The surface this binder covers is a patch of β-strands edged by loops. Tryptophans and a histidine give it broad, greasy footing, with serines, glutamines and a lysine among them, while the loops add tyrosines and an acidic residue. The target is a bacterial DUF3630 family protein, and the binder is a 64-residue, four-helix miniprotein. Structures and outcomes alike are computed here; nothing has been measured.

Target sequence: MGVDHSQSIYLPMSYELVDEVLESWCSAHQLQVSTEYKGEPVRSIQIVGARHSKIQIWVDPVSPAGIVSVHLWDYHSQRKEFSGPVDDLNTLLEEAYQLATKWLDRPKGNR
Starting design: GPLTEEEFLEFIEDTGLAPTFYRRAPLSDEEVLEFLKQFFSEEEAEAALEFFMKYFREAYEAAQ

Co-folded model of the target and the binder:
Amino acid sequence: MGVDHSQSIYLPMSYELVDEVLESWCSAHQLQVSTEYKGEPVRSIQIVGARHSKIQIWVDPVSPAGIVSVHLWDYHSQRKEFSGPVDDLNTLLEEAYQLATKWLDRPKGNR
Amino acid sequence: GPLTEEEFLEFIEDTGLAPTFYRRAPLSDEEVLEFLKQFFSEEEAEAALEFFMKYFREAYEAAQ
């Protein structure tokens, strides 16, 4: 069953436009997404490297202007944000993932 | 005992709450402390505030 309604370019702050893309992307990369903790909604992904290093990616709700942000953090000093129109979300996720794999491949002394 | 830095980061890792914490970075220390008490005991909350400032508020301010 499809949804065929057009919507305004000013959407509520929500994960509604994120979830289908995020679920498909996570499935393709064999990743799990956390969606909630004690009533606090999130869209957060953990990636664990072969050297036991860890990276968190999270996706913010879509802004009223239709902008989504994807955040990357290594739990230390390395952070990166990828932002763009929600229609580009899959590309933003892939860019974040590619950078995350480079960070996870670094020796610990180079962080 | 008091909350350690490793325990704080493990909590963030396990819960996925980094976005929730980051969004609260511009709030006052008093508001953040009350937020932190939802997840940490009263005994732990002041240490949690120090780690919050290190990992979320400083990053938020640097990005502005």

In the starting design's model, helix 4 lays Tyr55 and Phe56 on the target's Trp73, and Ala59 sits against Arg79. Helix 1 contributes Phe11 and Thr15, both touching the target's Tyr37, and Glu13, which forms a salt bridge with Lys54. At the start of helix 2, Ala18 and Pro19 cover Trp58, while Leu17 and, from helix 3, Phe39 rest on Tyr37. Each design below is compared with the working design, which changes only when a new one is predicted to be better.

The first design combines Ile12→Val in helix 1 with Tyr60→Leu in helix 4. It is a much poorer predicted binder, and the working design stays as it is. Ile12 only grazes the target's Gln56, Trp73 and Tyr75, and Tyr60 has no steady contact. The model finds no reliable placement for the pair, so the old contacts don't explain so large a drop.

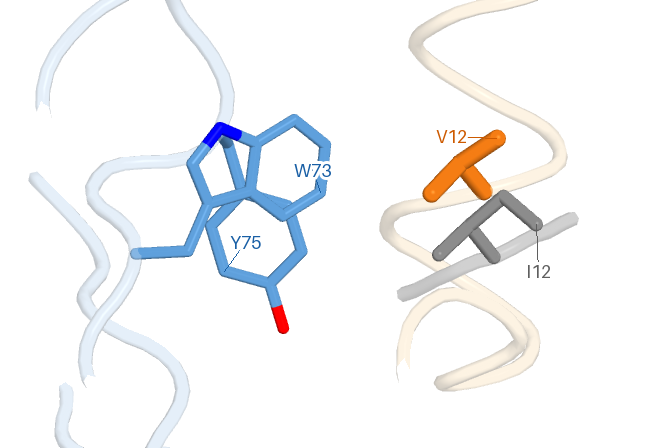
Ile12→Val in close-up, with the old side chain gray, the new one orange, and the target's Trp73 and Tyr75 blue. Here and below, any dashes link polar atoms that lie close in one sampled model; a bond that most other predictions lack is treated as absent in the text.

Next come Leu9→Tyr in helix 1 and Phe56→Trp in helix 4. Together they bring a large predicted loss, and neither is kept. Leu9 lightly touches the target's Trp73 and Tyr75, while Phe56 lies on Trp73. Both newcomers are bulkier, and one inference is that they crowd the space around Trp73. Without a trustworthy pose, that remains a guess.

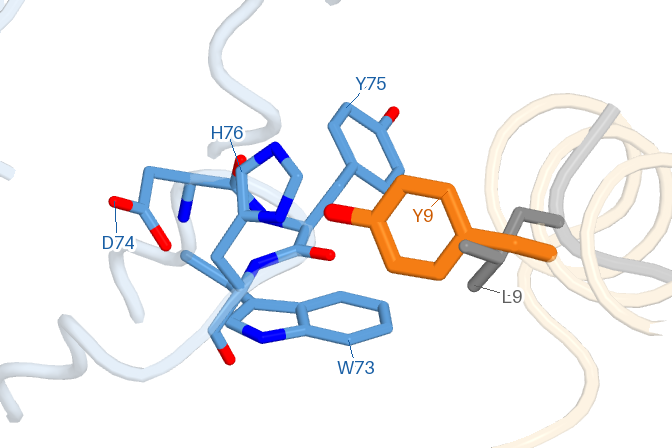
Leu9→Tyr, laid onto the earlier design's pose, near the target's Trp73, Asp74, Tyr75 and His76.

Leu9→Ala plus Tyr22→Phe goes the other way in size at position 9 and removes a hydroxyl in helix 2. The modelled interface deteriorates badly, and the working design is unchanged. Alanine has less greasy surface to offer Trp73, which may contribute. Tyr22 has no steady target contact at this stage, so its share is unclear.

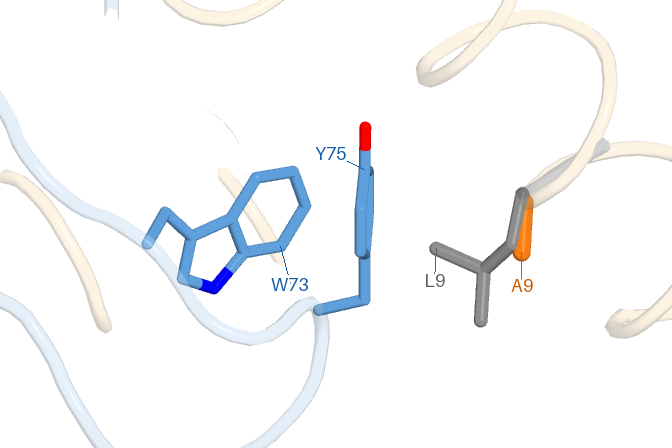
Leu9→Ala, laid onto the earlier design's pose, with the target's Trp73 and Tyr75.

The next design carries Glu13→Asp in helix 1 and Gln38→Asn in helix 3. The pair is predicted to be severely damaging and is dropped. Glu13 packs against the target's Lys54 and Tyr75 and pairs its negative charge with Lys54; Gln38 only brushes Glu40. Aspartate keeps the charge on a shorter side chain, so reach may be the problem, though the model offers no dependable pose to confirm it.

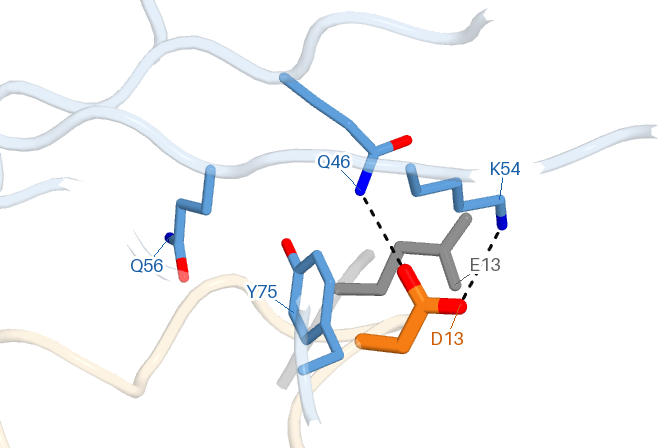
Glu13→Asp in close-up, with the target's Gln46, Lys54, Gln56 and Tyr75.

Glu13→Ser is then joined by Tyr55→His in helix 4. This too is a far poorer predicted binder, so the working design stands. Serine has no charge to offer Lys54, a likely handicap. But Tyr55 also matters in the old pose, lying on the target's Trp73 and hydrogen-bonding to Arg79 through its own backbone, so the two replacements can't be separated.

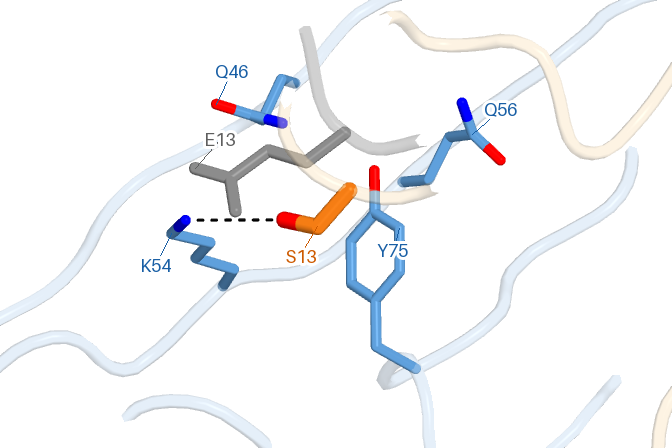
Glu13→Ser in close-up, with the target's Gln46, Lys54, Gln56 and Tyr75.

Gly16→Gln, in the loop between helices 1 and 2, is paired with Glu44→Gln in helix 4. The result is a clear predicted gain, and both replacements are carried forward. Gly16 had only a backbone hydrogen bond to the target's Ser44. Gln16 keeps that bond and adds side-chain contact with Ser34 and Ser44, a plausible match of polar with polar. Position 44 touches nothing before or after. Elsewhere, Leu9 now packs on Trp73 and Tyr22 reaches Trp58 and His71, while Phe11 leaves Tyr37.

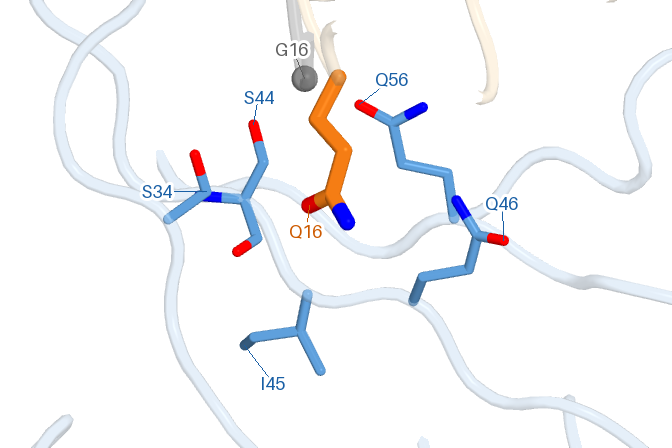
Gly16→Gln in close-up, with the target's Ser34, Ser44, Ile45, Gln46 and Gln56.

Ala18→Gly, at the start of helix 2, comes with Ala59→Pro in helix 4. This pair is predicted to be advantageous, and both join the working design. Ala18 had covered the target's Trp58 and Trp73; Gly18 instead makes a backbone hydrogen bond to Gln56. Pro59 stays against Arg79, as alanine did. Ile12 now packs on Trp73 and Tyr75, and Leu9 adds His76, perhaps because the smaller glycine allows a slight resettling. Thr15 loses Tyr37, and Gln16 gives up its contacts with Ser34 and Ser44.

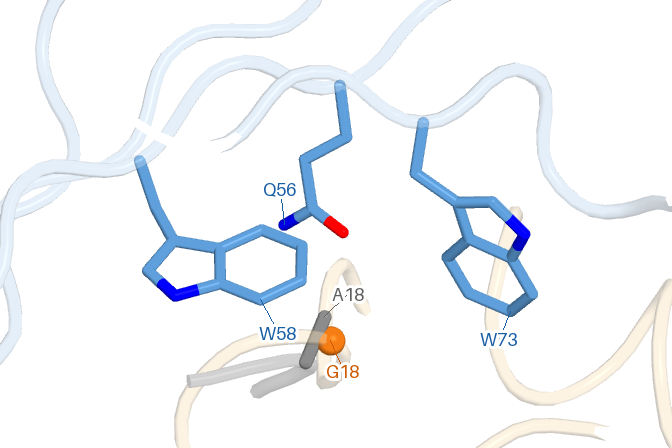
Ala18→Gly in close-up, with the target's Gln56, Trp58 and Trp73.

Leu17→Phe and Arg23→Asp both fall in helix 2. Their combination is expected to reduce affinity sharply, and neither is kept. Phe17 still rests on the target's Tyr37 and adds Lys38. Arg23, by contrast, had a salt bridge with Glu40 and hydrogen bonds to Tyr15 and to the backbone of Pro41, and Asp23 holds none of them. A negative side chain facing Glu40 is a likely reason.

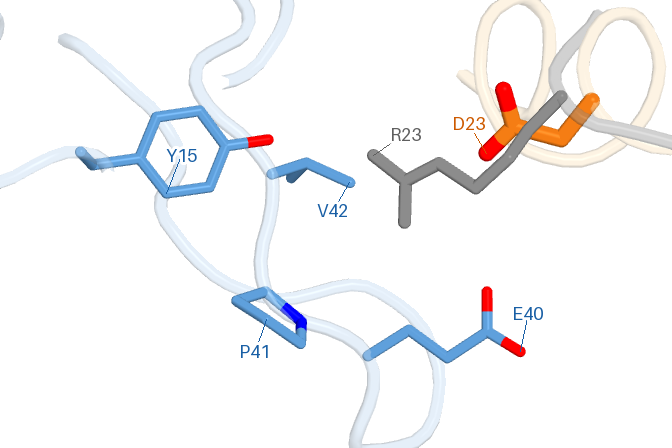
Arg23→Asp in close-up, with the target's Tyr15, Glu40, Pro41 and Val42.

Ile12→Val returns, now beside Tyr22→Thr in helix 2. The pair is predicted to be tolerated, with no real change, so the working design stays put. Val12 keeps the target's Trp73 but loses Tyr75; Thr22 keeps Trp58 but loses His71. Leu9 and Tyr55 also come away from Trp73. The contacts suggest a weaker fit than the outcome does, and they don't show what compensates.

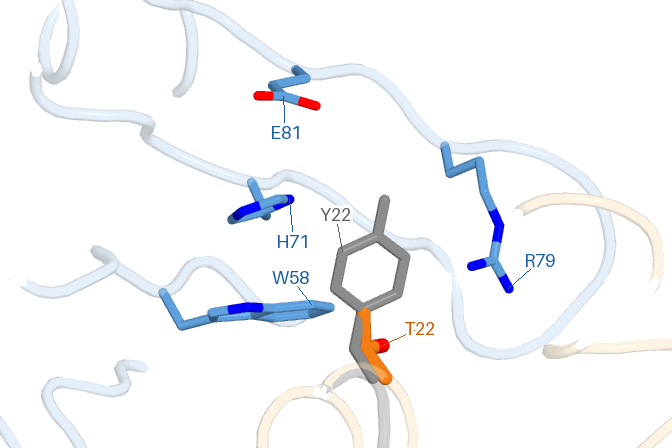
Tyr22→Thr in close-up, with the target's Trp58, His71, Arg79 and Glu81.

Pro19→Lys in helix 2 is combined with Pro59→Gln in helix 4. A large predicted loss follows, and both prolines remain. Pro19 nestles against the target's Val42 and Trp58, and Pro59 against Arg79. Placing lysine's charge on the largely greasy Val42–Trp58 spot is a plausible cost, but the model settles on no clear pose, and Pro59→Gln may share the blame.

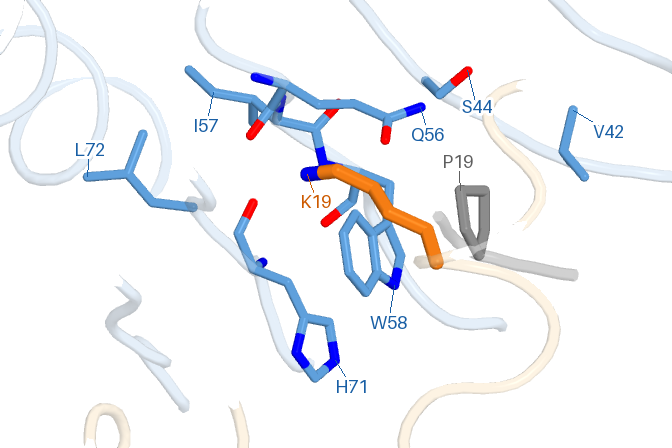
Pro19→Lys, laid onto the earlier design's pose, with the target's Val42, Ser44, Gln56, Ile57, Trp58, His71 and Leu72.

Gln16→Pro and Gly18→Pro place two prolines around the start of helix 2. This design is a much poorer predicted binder and is set aside. In the working design, Gln16 packs on the target's Gln46, and both residues make backbone hydrogen bonds to Gln56. Proline's backbone is less able to hydrogen-bond, which could undo this arrangement, though no reliable pose is left to inspect.

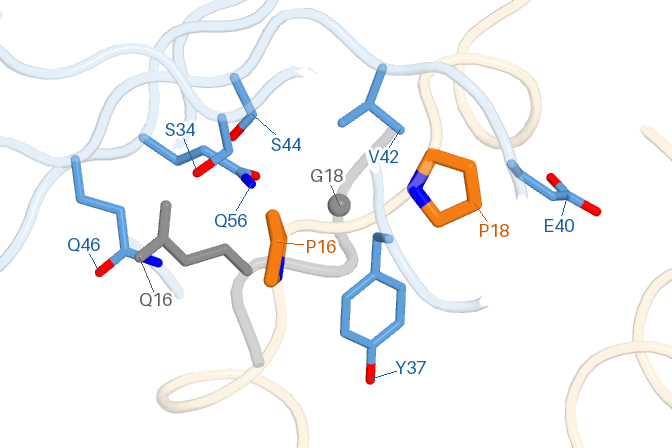
Gln16→Pro and Gly18→Pro in close-up, with the target's Ser34, Tyr37, Glu40, Val42, Ser44, Gln46 and Gln56.

Tyr22→Leu and Arg23→Tyr are neighbors in helix 2. Together they are predicted to be highly damaging, and the working design keeps its Tyr-Arg pair. Leu22 holds the target's Trp58 but loses His71. Tyr23 abandons Tyr15, Glu40 and Pro41's backbone for Asp60 and Pro61, with a hydrogen bond to Asp60. Tyrosine lacks the positive charge that paired with Glu40, which may be what hurts most.

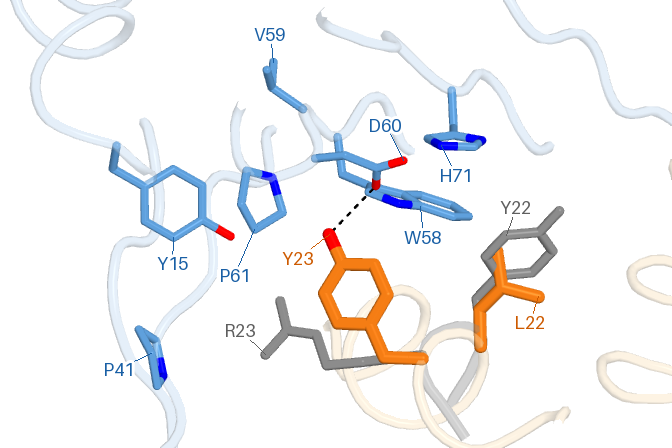
Arg23→Tyr and Tyr22→Leu in close-up, with the target's Tyr15, Pro41, Trp58, Val59, Asp60, Pro61 and His71.

Ile12→Met in helix 1 is joined by Thr20→Val in helix 2. The modelled interface improves plainly, and both replacements are carried forward. The contacts don't say why: Met12 keeps the target's Trp73 but loses Tyr75, Val20 stays against Glu40 just as threonine did, and Gly18's backbone hydrogen bond to Gln56 and Pro59's packing on Arg79 both disappear.

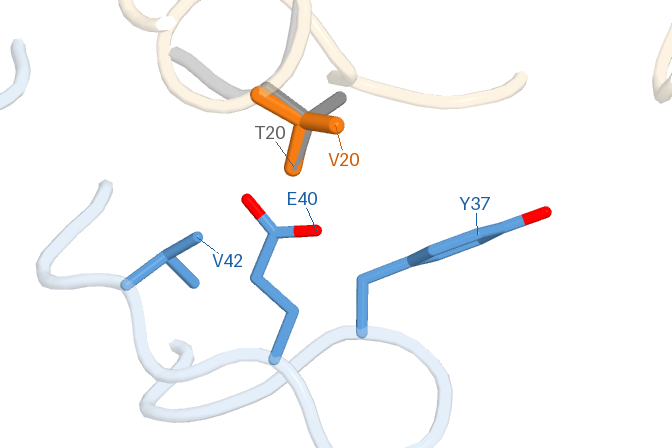
Thr20→Val in close-up, with the target's Tyr37, Glu40 and Val42.

Tyr22→Phe reappears, this time with Pro59→Asp in helix 4. The predicted loss is large, and neither replacement stays. Tyr22 now packs on the target's Trp58, His71 and Arg79, whereas Pro59 only skims Arg79. Phenylalanine is still aromatic, and an acid near Arg79 might have looked favorable, so simple chemistry doesn't account for the failure. The model gives no dependable pose that would.

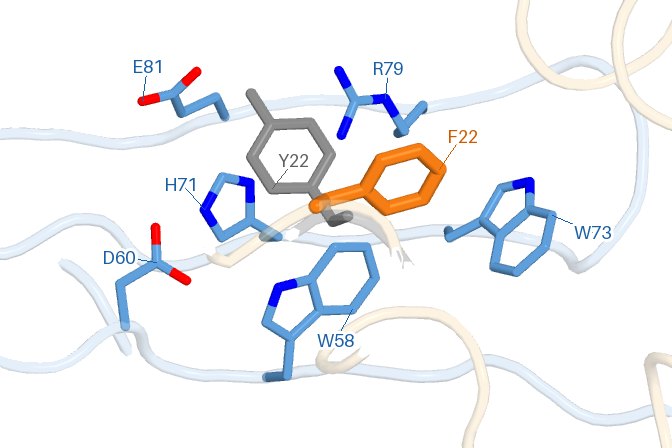
Tyr22→Phe in close-up, with the target's Trp58, Asp60, His71, Trp73, Arg79 and Glu81.

Glu13→Tyr in helix 1 is tried with Gly18→Lys in helix 2. It is a far poorer predicted binder, and the working design is untouched. Glu13 now touches Lys54 and Tyr75, keeps its salt bridge with Lys54, and adds a backbone hydrogen bond to the target's Gln46. Tyrosine can't replace that negative charge, a probable weakness. Lys18 takes a spot where glycine barely meets Gln56 and Trp58, and its effect can't be told apart.

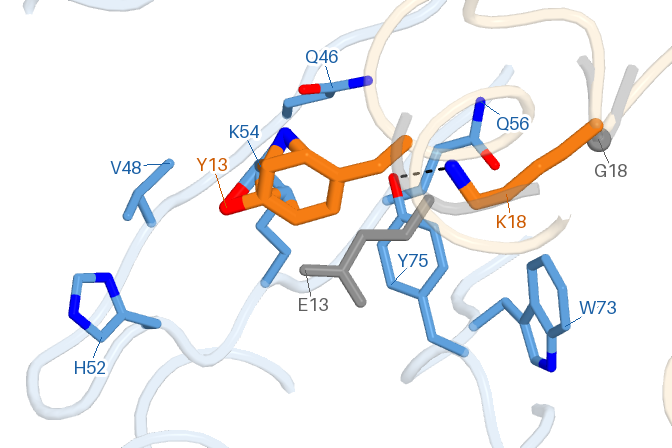
Glu13→Tyr and Gly18→Lys in close-up, with the target's Gln46, Val48, His52, Lys54, Gln56, Trp73 and Tyr75.

Gln16→Glu is paired with Gly18→Ala, which restores the original residue at position 18. The pair is expected to reduce affinity, plainly but not drastically, and isn't adopted. Glu16 still packs on the target's Gln46 but loses the backbone hydrogen bond to Gln56, while Ala18 regains Trp58 and Trp73. Glu13's salt bridge with Lys54 and Phe39's contact with Tyr37 vanish too. A charged side chain may suit this polar but mostly uncharged spot less well.

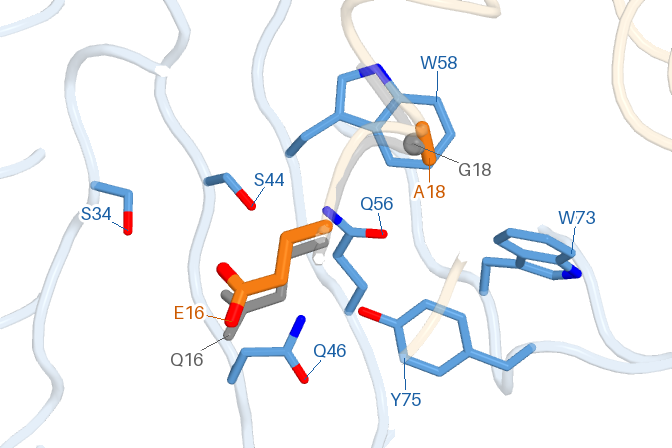
Gln16→Glu and Gly18→Ala in close-up, with the target's Ser34, Ser44, Gln46, Gln56, Trp58, Trp73 and Tyr75.

Leu9→Tyr comes back, now with Pro19→His in helix 2. The prediction barely moves, and the working design is retained. Tyr9 trades the target's Trp73 for His76. His19 keeps Val42 and Trp58, adds Ser44, and hydrogen-bonds to Gln56, which fits a side chain that is both aromatic and polar. Against that, Glu13 loses its salt bridge with Lys54, and Phe39 loses Tyr37.

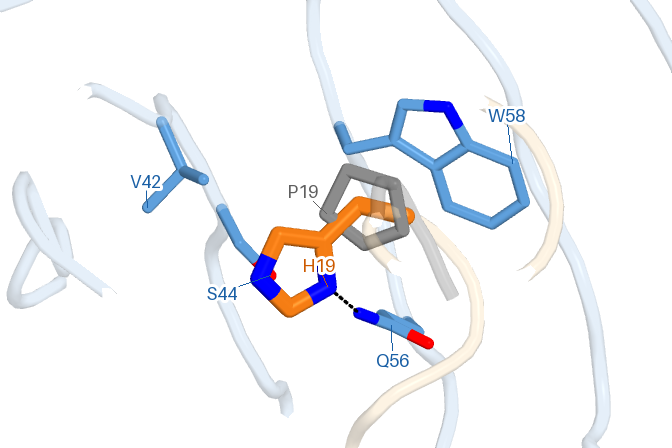
Pro19→His in close-up, with the target's Val42, Ser44, Gln56 and Trp58.

Gln16→Asn is set beside the same Gly18→Ala seen earlier. This version is level with the working design in the predictions, so nothing is carried forward. Asn16 keeps the backbone hydrogen bond to the target's Gln56 and gains hydrogen bonds to Gln46 and Tyr75. With Ala18 shared, the comparison with Glu16 isolates position 16: an uncharged amide is predicted to do better there than an acid. Glu13's salt bridge is absent in both.

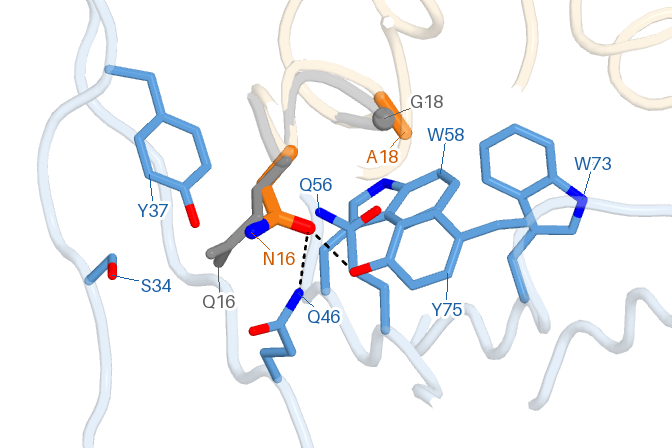
Gln16→Asn and Gly18→Ala in close-up, with the target's Ser34, Tyr37, Gln46, Gln56, Trp58, Trp73 and Tyr75.

Leu9→Phe in helix 1 is combined with Phe56→His in helix 4. The pair is predicted to be neutral, and the working design is kept. Phe9 shifts from the target's Trp73 to His76, and His56 still lies on Trp73, as another aromatic ring plausibly can. Tyr55 lets go of Trp73 while Pro59 regains Arg79, a mixed exchange in keeping with the flat result.

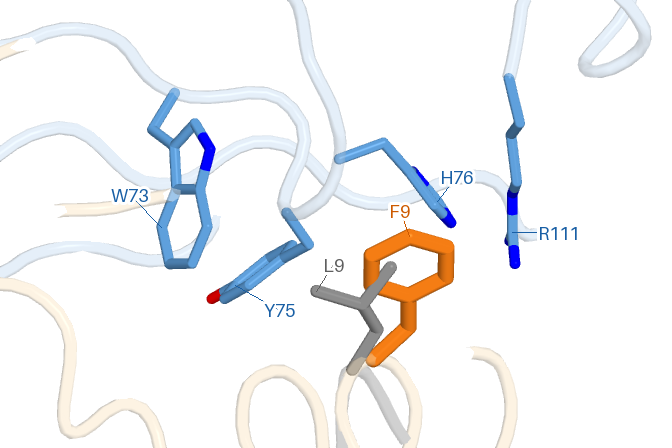
Leu9→Phe in close-up, with the target's Trp73, Tyr75, His76 and Arg111.

The best design overall is therefore the one carrying Ile12→Met, Gly16→Gln, Ala18→Gly, Thr20→Val, Glu44→Gln and Ala59→Pro. It is a far better predicted binder than the starting design.

Final design: GPLTEEEFLEFMEDTQLGPVFYRRAPLSDEEVLEFLKQFFSEEQAEAALEFFMKYFREPYEAAQ

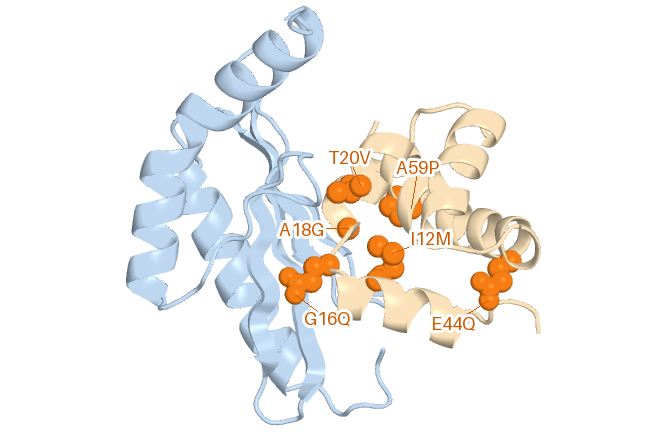
The whole final complex, with the target pale blue, the binder pale orange, and the side chains that differ from the start shown as orange spheres.

What this target wants, as far as the predictions go, is a greasy, partly aromatic core with well-placed polar and charged partners around it. The target's Trp73 is the hub. The predictions favor Leu9, Met12, Tyr55 and Phe56 around it, with some latitude: tyrosine or phenylalanine at 9 and histidine at 56 are tolerated in certain pairings. Leu17 and Phe39 cover Tyr37. Pro19 suits Val42 and Trp58, where histidine is also tolerated, while lysine appears only in a failed pair. Tyr22 spans Trp58, His71 and Arg79; threonine passes there, but leucine and phenylalanine occur only in designs with large losses.

Charge needs the right sign. Arg23 faces Glu40, and both designs that replace it, with aspartate or tyrosine, fare much worse, though each carries a second replacement. Glu13 faces Lys54, and aspartate, serine and tyrosine all coincide with large losses. Even so, the modelled salt bridge vanishes in some designs that hold level, so it can't be the whole story. At position 16, beside Gln46 and Gln56, the predictions favor an uncharged amide over glutamate.

Some choices look best avoided, with less certainty because they were tested in pairs: prolines together at 16 and 18, lysine at 18, and glutamine or aspartate in place of Pro59. Gly18 belongs to the best design, yet alanine is tolerated there alongside Asn16. The safest course the predictions suggest is to preserve the aromatic footing on Trp73 and Trp58, keep Arg23 and Glu13 opposite their partners, and make changes in the loop with small, uncharged polar side chains in mind.